The target was a translation elongation factor-like protein from an unclassified Candidatus Micrarchaeota archaeon: MEKTEVGKVFNYFAKIGVAAINLTGDLKAGNRIYVESSEPFEQTVESMQIEHETVREAKAGDGIGMKMAKPCHKGNRIYKIVE

The starting binder was a nanobody, numbered sequentially along its chain: EVQLQASGGGLVQAGGSLRLSCAASGRGAGGPESAWFRQAPGKEREFVTAISWIGGSTSYTDSVKGRFTISRDNAKNTVYLEMNSLKPEDTAVYYCATTRGFIDNPAEWERDATYWGQGTQVTVSS

The two are predicted to dock like this:
């Protein structure tokens, strides 16, 4: 399985299950990601938010909100799964 | 490209109030982090306050705590600075700034802010 780091968790809001993520690579709805948390997990990018607006794609340098399948923490790395 | 238009400055007597506005336009307007800076004559530009869109967190430099309030209107893509109990020391050009990413602390704003507004003059007479 090939993966490329595309972001890092800036904060996680447990009450709503949303991570604030600083992207270092591009993401699109439908991409698979691997979250390097204390209990690592994979998920599909269902939607992303920029300033409360849902977007289908985001680019390196963007700060995004994303609903996470499991908890994560500040500093956790986010990888895009290739292939 | 994001463009920021700061307005609402003016001349006010000490103890008075002003409300500054920073309207954002363009792709990605407003960003996840927005801030106000100010620059008094002969001084370096300094951080005043910031607001994050996720979580709603705010931060303030010590000299304005309890007097200034930052807020955002998502429908208008506009950030506000409500200034109360103004002092002559608050006299400065006030600049708004925004980023595309999240920023941990005020020191990184000067380096990492993506967009800056033109500024609006606030003058507080004694």
């Amino acid at each position: 399985m090939e993966k490329t780091e595309v972001g890092k968790v800036f904060n996680y809001f447990a009450k709503i299950g949303v991570a604030a993520i600083n992207l270092t690579g591009d993401l699109k709805a439908g991409n698979r990601i691997y979250v390097e948390s204390s209990e690592p997990f994979e998920q599909t990018v269902e939607s992303m938010q920029i300033e409360h607006e849902t977007v289908r794609e985001a680019k390196a340098g963007d700060g995004i909100g994303m609903k996470m399948a499991k908890p994560c923490h500040k500093g956790n790395r986010i990888y895009k799964i290739v292939e | 490209e994001v463009q920021l238009q700061a307005s609402g400055g003016g001349l006010v007597q000490a103890g008075g109030s002003l409300r500054l506005s920073c309207a954002a336009s363009g792709r990605g307007a407003g960003g996840p982090e927005s801030a106000w800076f100010r620059q008094a004559p002969g001084k370096e530009r300094e951080f005043v306050t910031a607001i994050s869109w996720i979580g709603g967190s705010t931060s303030y430099t010590d000299s304005v705590k309890g007097r200034f309030t930052i807020s955002r209107d998502n429908a208008k893509n506009t950030v506000y600075l409500e200034m109360n109990s103004l002092k002559p020391e608050d006299t400065a050009v006030y600049y708004c700034a925004t980023t595309r990413g999240f920023i941990d602390n005020p020191a990184e704003w000067e380096r990492d802010a993506t967009y800056w507004g033109q500024g609006t003059q606030v003058t507080v007479s004694s």

The site lay mostly on the target's strands, with a greasy patch around F10, F13 and A20, acidic E51 and D62, and basic K74. The nanobody approached with all three CDR loops, while its framework residues R72 and N74 met the target's E51 and H52. Every structure and outcome here was computed rather than measured, with each change judged from a predicted interface.

## Step 1: S52I and G55F

We began in the binder's CDR2, where S52 had no steady contact and G55 only grazed the target's F13. Following S52I and G55F, the binder was predicted to bind more tightly, and both changes were carried forward. I52 rested on the target's F10, and F55 spread over F13, I16, V18 and A20. Covering greasy surface probably helped, though neither change could claim the credit alone.

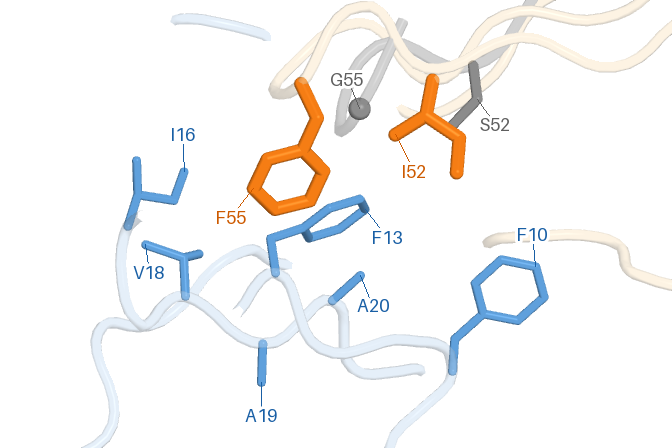
S52I and G55F near the target's F10, F13, I16, V18 and A20, with old side chains gray, new ones orange and target residues blue. The close-ups each come from a single predicted structure, whose polar contacts are dashed; the description keeps to bonds found in a majority of the models.

## Step 2: F55A

Next, F55A removed that new ring from the patch around the target's F13. The variant was a keeper, with better predicted binding. A55 touched only F13, and the binder's S57 now joined it there. So the ring was unnecessary; perhaps a smaller residue let the loop settle more comfortably.

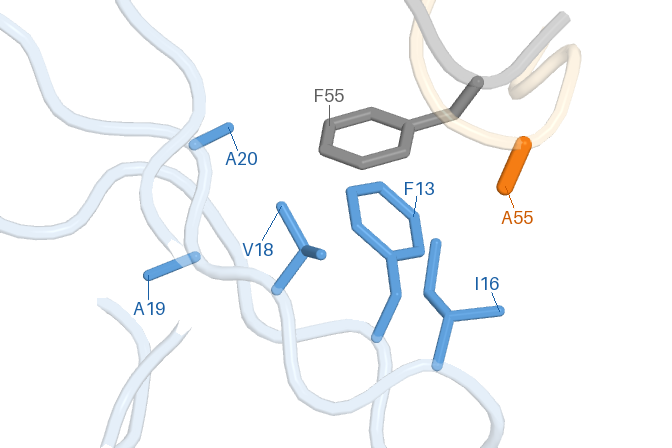
F55A beside the target's F13, I16, V18 and A20.

## Step 3: D104E

In CDR3, D104E lengthened an acid that lay against the target's F10 and formed a salt bridge with K74. The modelling suggested little effect on recognition, so D104 stayed. E104 kept the bridge and leaned on K74 instead of F10. Either acid apparently served.

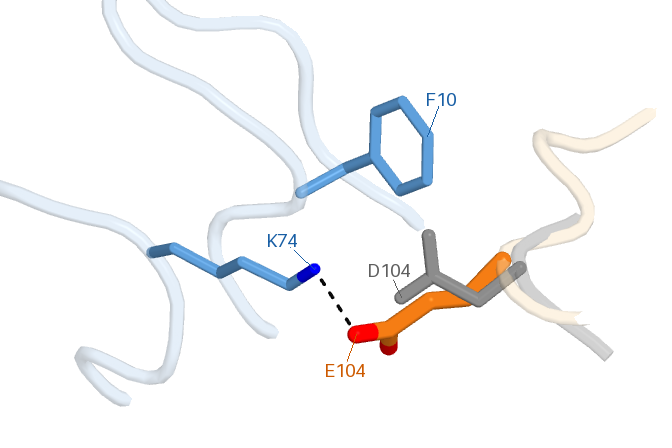
D104E with the target's F10 and K74.

## Step 4: P32V and I52R

The binder's P32 sat against the target's G63, and I52 by now lay on F13. Following P32V and I52R, predicted binding weakened, and both were discarded. V32 scarcely reached the target, while R52 lay on F10. Losing proline's rigidity or putting a charge on greasy surface could each have been responsible.

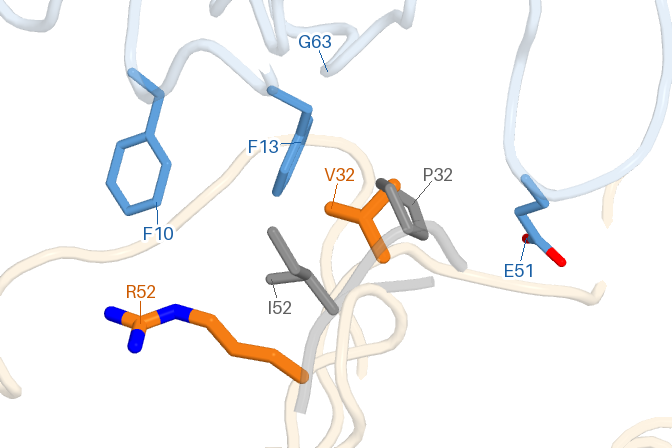
P32V and I52R near the target's F10, F13, E51 and G63.

## Step 5: R100Y

The binder's R100 formed a salt bridge with the target's D62 and a backbone-to-backbone hydrogen bond with G63. The R100Y variant was dropped, with far worse predicted binding. It could not be placed reliably, so we had no new contacts to read. Tyrosine could not supply the charge, and its ring may have fitted poorly.

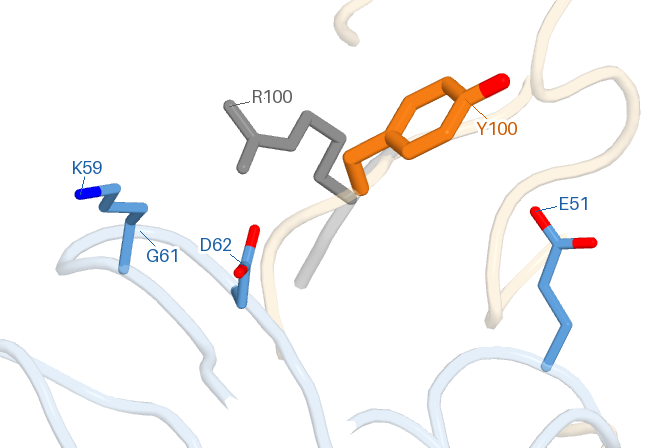
R100Y, laid onto the earlier design's pose, near the target's K59, G61 and D62.

## Step 6: G28L and F102H

The binder's G28 brushed the target's E51. F102 nestled among F10, A20, I21, N22, G63 and I64, its backbone hydrogen-bonded to N22. The modelling suggested that G28L with F102H severely hindered recognition, so neither was kept. No trustworthy pose emerged. A polar ring plausibly suited that largely nonpolar pocket badly, though G28L may have contributed.

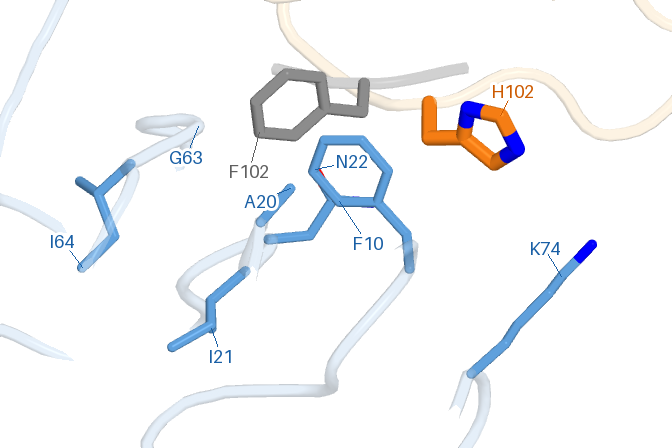
F102H among the target's F10, A20, I21, N22, G63 and I64.

## Step 7: G31S

In CDR1, G31 hydrogen-bonded through its backbone to the target's E51. Following G31S, the binder was expected to bind about as tightly as the best design so far, which stayed unchanged. Serine made the same bond, which needed no particular side chain.

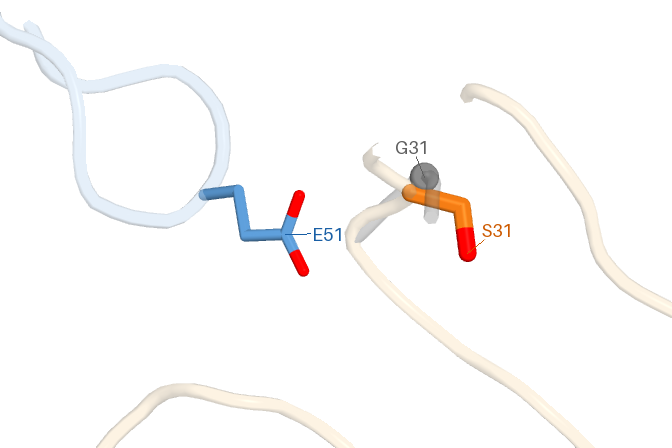
G31S beside the target's E51.

## Step 8: G31R, W53N and A55H

This step changed G31 at the target's E51, W53 against Q49, E51 and H52, and A55 on F13. The triple variant was set aside, with worse predicted binding. R31 gained a salt bridge to E51 and H55 touched F13 and I16, but N53 offered just a backbone hydrogen bond to H52. Losing the tryptophan's broad surface may have outweighed those gains.

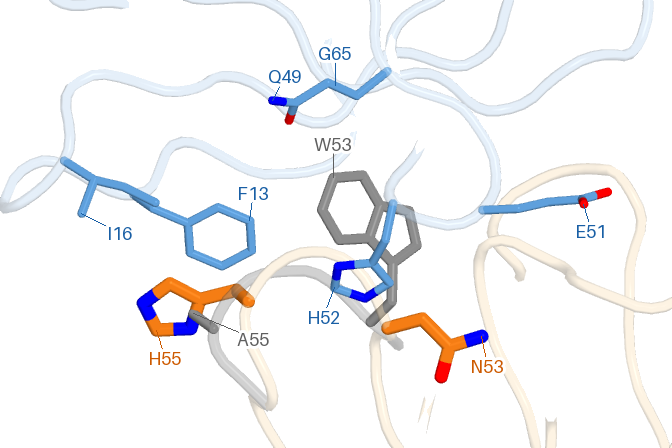
W53N and A55H near the target's F13, I16, Q49, E51 and H52.

## Step 9: R100L

We returned to the binder's R100, partner of the target's D62 and G63. The modelling suggested that R100L hindered recognition, and arginine stayed. Leucine preserved the backbone bond to G63 but lost the salt bridge, pointing to the charge as valuable in itself.

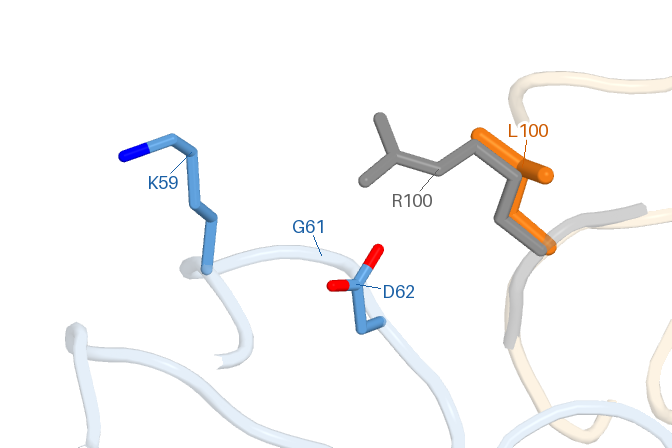
R100L near the target's K59, G61 and D62.

## Step 10: G31K, R100P and F102M

Here the binder's contacts at the target's E51, at D62 and G63, and in the pocket beside F10 were altered together. Following G31K, R100P and F102M, predicted binding fell sharply, and all were rejected. The pose was too uncertain to interpret. Proline lacks both a charge and a backbone NH, making it one suspect among three.

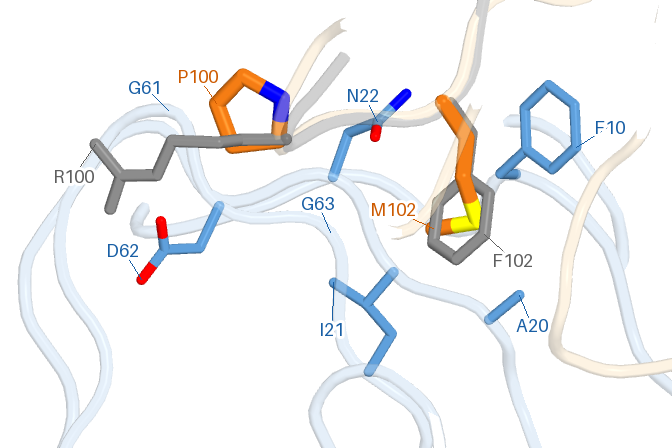
R100P and F102M near the target's F10, A20, N22, D62 and G63.

## Step 11: F102M and D104R

The binder's F102 filled its pocket, while D104 touched the target's F10 and paired with K74. The variant with F102M and D104R was dropped, its predicted binding far worse. Methionine retained most pocket contacts. R104 hydrogen-bonded to the backbone of F10 but brought positive charge close to K74. Repulsion was a likely cause, although losing the ring may also have mattered.

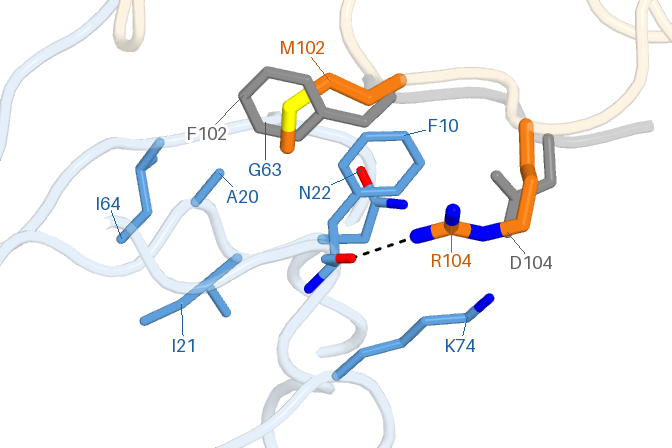
F102M and D104R with the target's F10, A20, N22 and K74.

## Step 12: I54L and R100N

The binder's I54 rested on the target's F13 and A20, and R100 still paired with D62. The modelling suggested that I54L with R100N impaired recognition, so we kept neither. L54 added a contact with V18, while N100 held only the backbone bond to G63. As in step 9, the missing salt bridge seemed the likely cost.

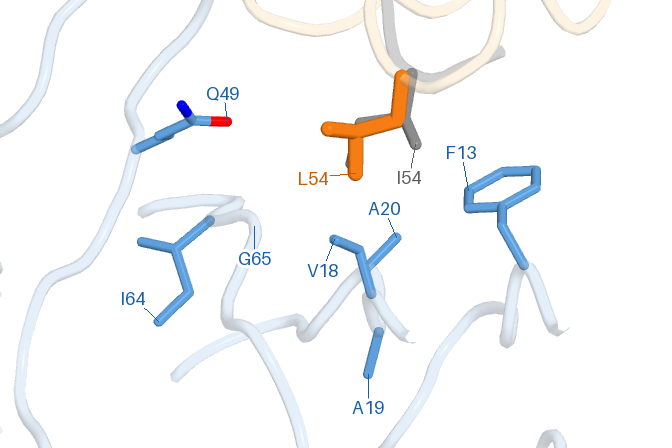
I54L near the target's F13, V18 and A20.

## Step 13: S57D and F102V

The binder's S57 touched the target's F13, and F102 occupied the pocket beside F10. Following S57D and F102V, the binder was predicted to bind far less tightly, and both were abandoned. No dependable placement was found. Valine may have underfilled the pocket, and aspartate may have been unwelcome beside an aromatic ring.

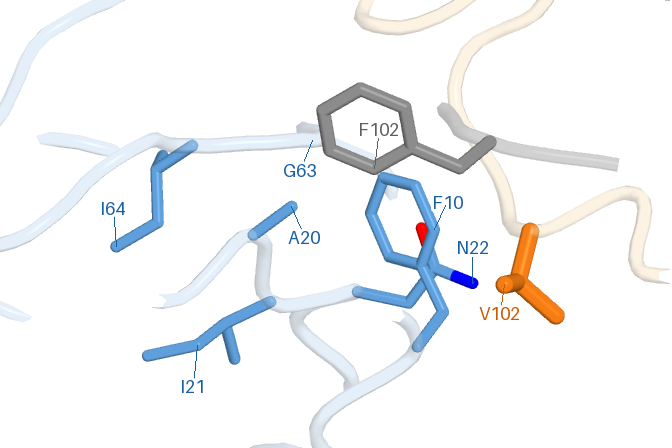
F102V among the target's F10, A20, I21, N22, G63 and I64.

## Step 14: G31S, W53Y and D104E

Again we saw changes to G31 at the target's E51, W53 along Q49, E51 and H52, and D104 at F10 and K74. This variant was retained whole, with better predicted binding. S31 kept its backbone bond, Y53 lay on E51 and bonded through its backbone to H52, and E104 touched both F10 and K74, salt bridge intact. The binder's R100 also gained a hydrogen bond to the backbone of A60. G31S and D104E had each been neutral alone, hinting at W53Y or a combined effect.

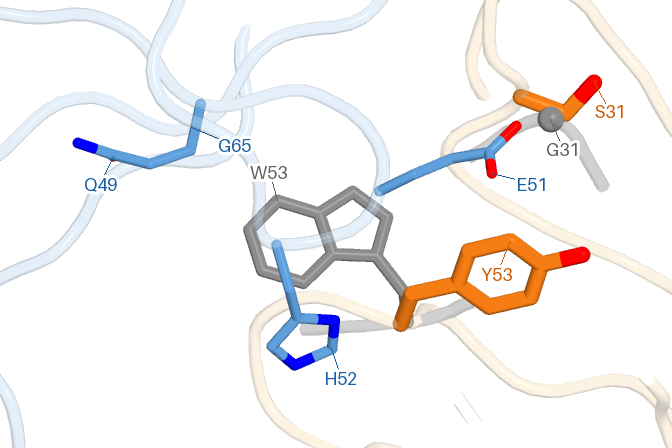
W53Y and G31S near the target's Q49, E51 and H52.

## Step 15: S31G and F102W

The binder's S31 bonded to the target's E51, and F102 sat in its usual pocket. The modelling suggested that S31G with F102W greatly hindered recognition, so both were declined. Tryptophan kept the pocket contacts and added hydrogen bonds to the backbones of I21 and I64. Yet G31 lost its bond, and the binder's P32, I52 and S57 lost contacts. Perhaps the larger ring displaced the neighbouring loops.

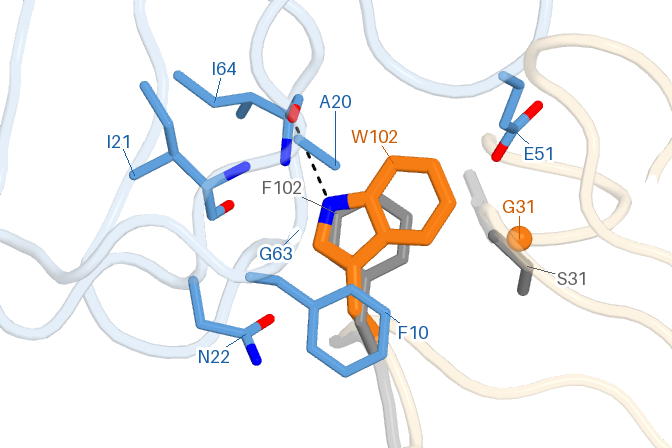
F102W and S31G near the target's F10, I21, E51 and I64.

## Step 16: G30L, I54L and R100L

The binder's G30 skimmed the target's I50 and E51, I54 lay on F13 and G65, and R100 engaged A60 through G63. Following these three changes to leucine, predicted binding was far weaker, and none was adopted. The pose was unreliable. R100L had already hurt alone, and the other two may have compounded it.

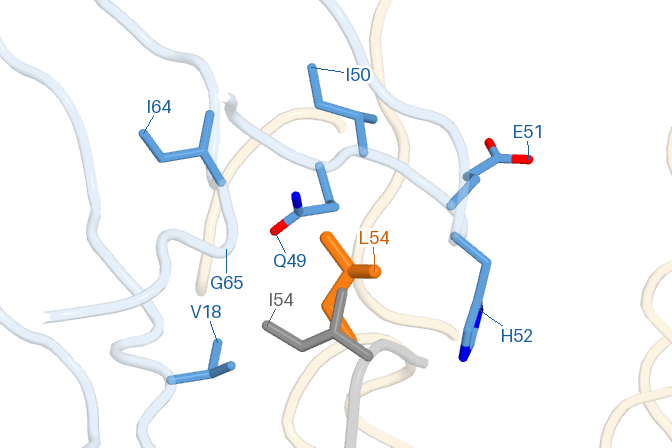
I54L, laid onto the earlier design's pose, near the target's V18, Q49, I64 and G65.

## What the target wanted

The best design overall came from step 14, carrying G31S, S52I, W53Y, G55A and D104E relative to the start: EVQLQASGGGLVQAGGSLRLSCAASGRGAGSPESAWFRQAPGKEREFVTAIIYIAGSTSYTDSVKGRFTISRDNAKNTVYLEMNSLKPEDTAVYYCATTRGFIENPAEWERDATYWGQGTQVTVSS

It was predicted to bind far better than the starting nanobody, with moderate confidence in the interface.

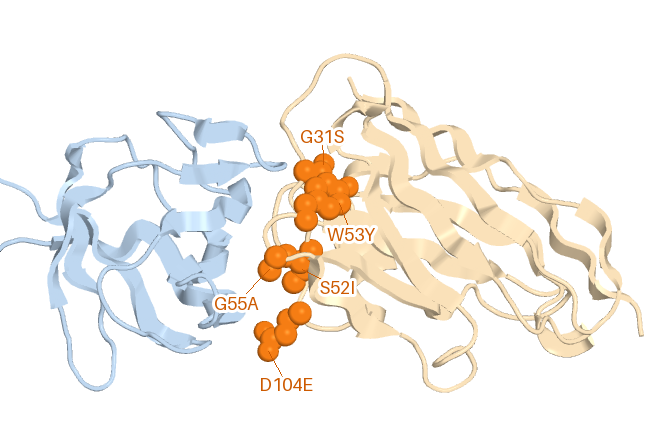
The final complex, with the target pale blue, the binder pale orange and side chains that differ from the start as orange spheres.

The predictions favored a CDR3 with arginine at 100 for the target's D62, phenylalanine at 102 for the pocket beside F10, and an acid at 104 for K74. In CDR2, they favored isoleucines at 52 and 54 and a small alanine at 55 over the F10 and F13 patch, with tyrosine at 53 by E51 and H52. Glycine or serine at 31 supplied a backbone bond to E51.

They argued against removing the charge at 100, placing a positive charge near K74, or replacing F102, although the last two were only tried alongside other changes. And as steps 2 and 15 showed, a side chain with more contacts did not necessarily mean better predicted binding.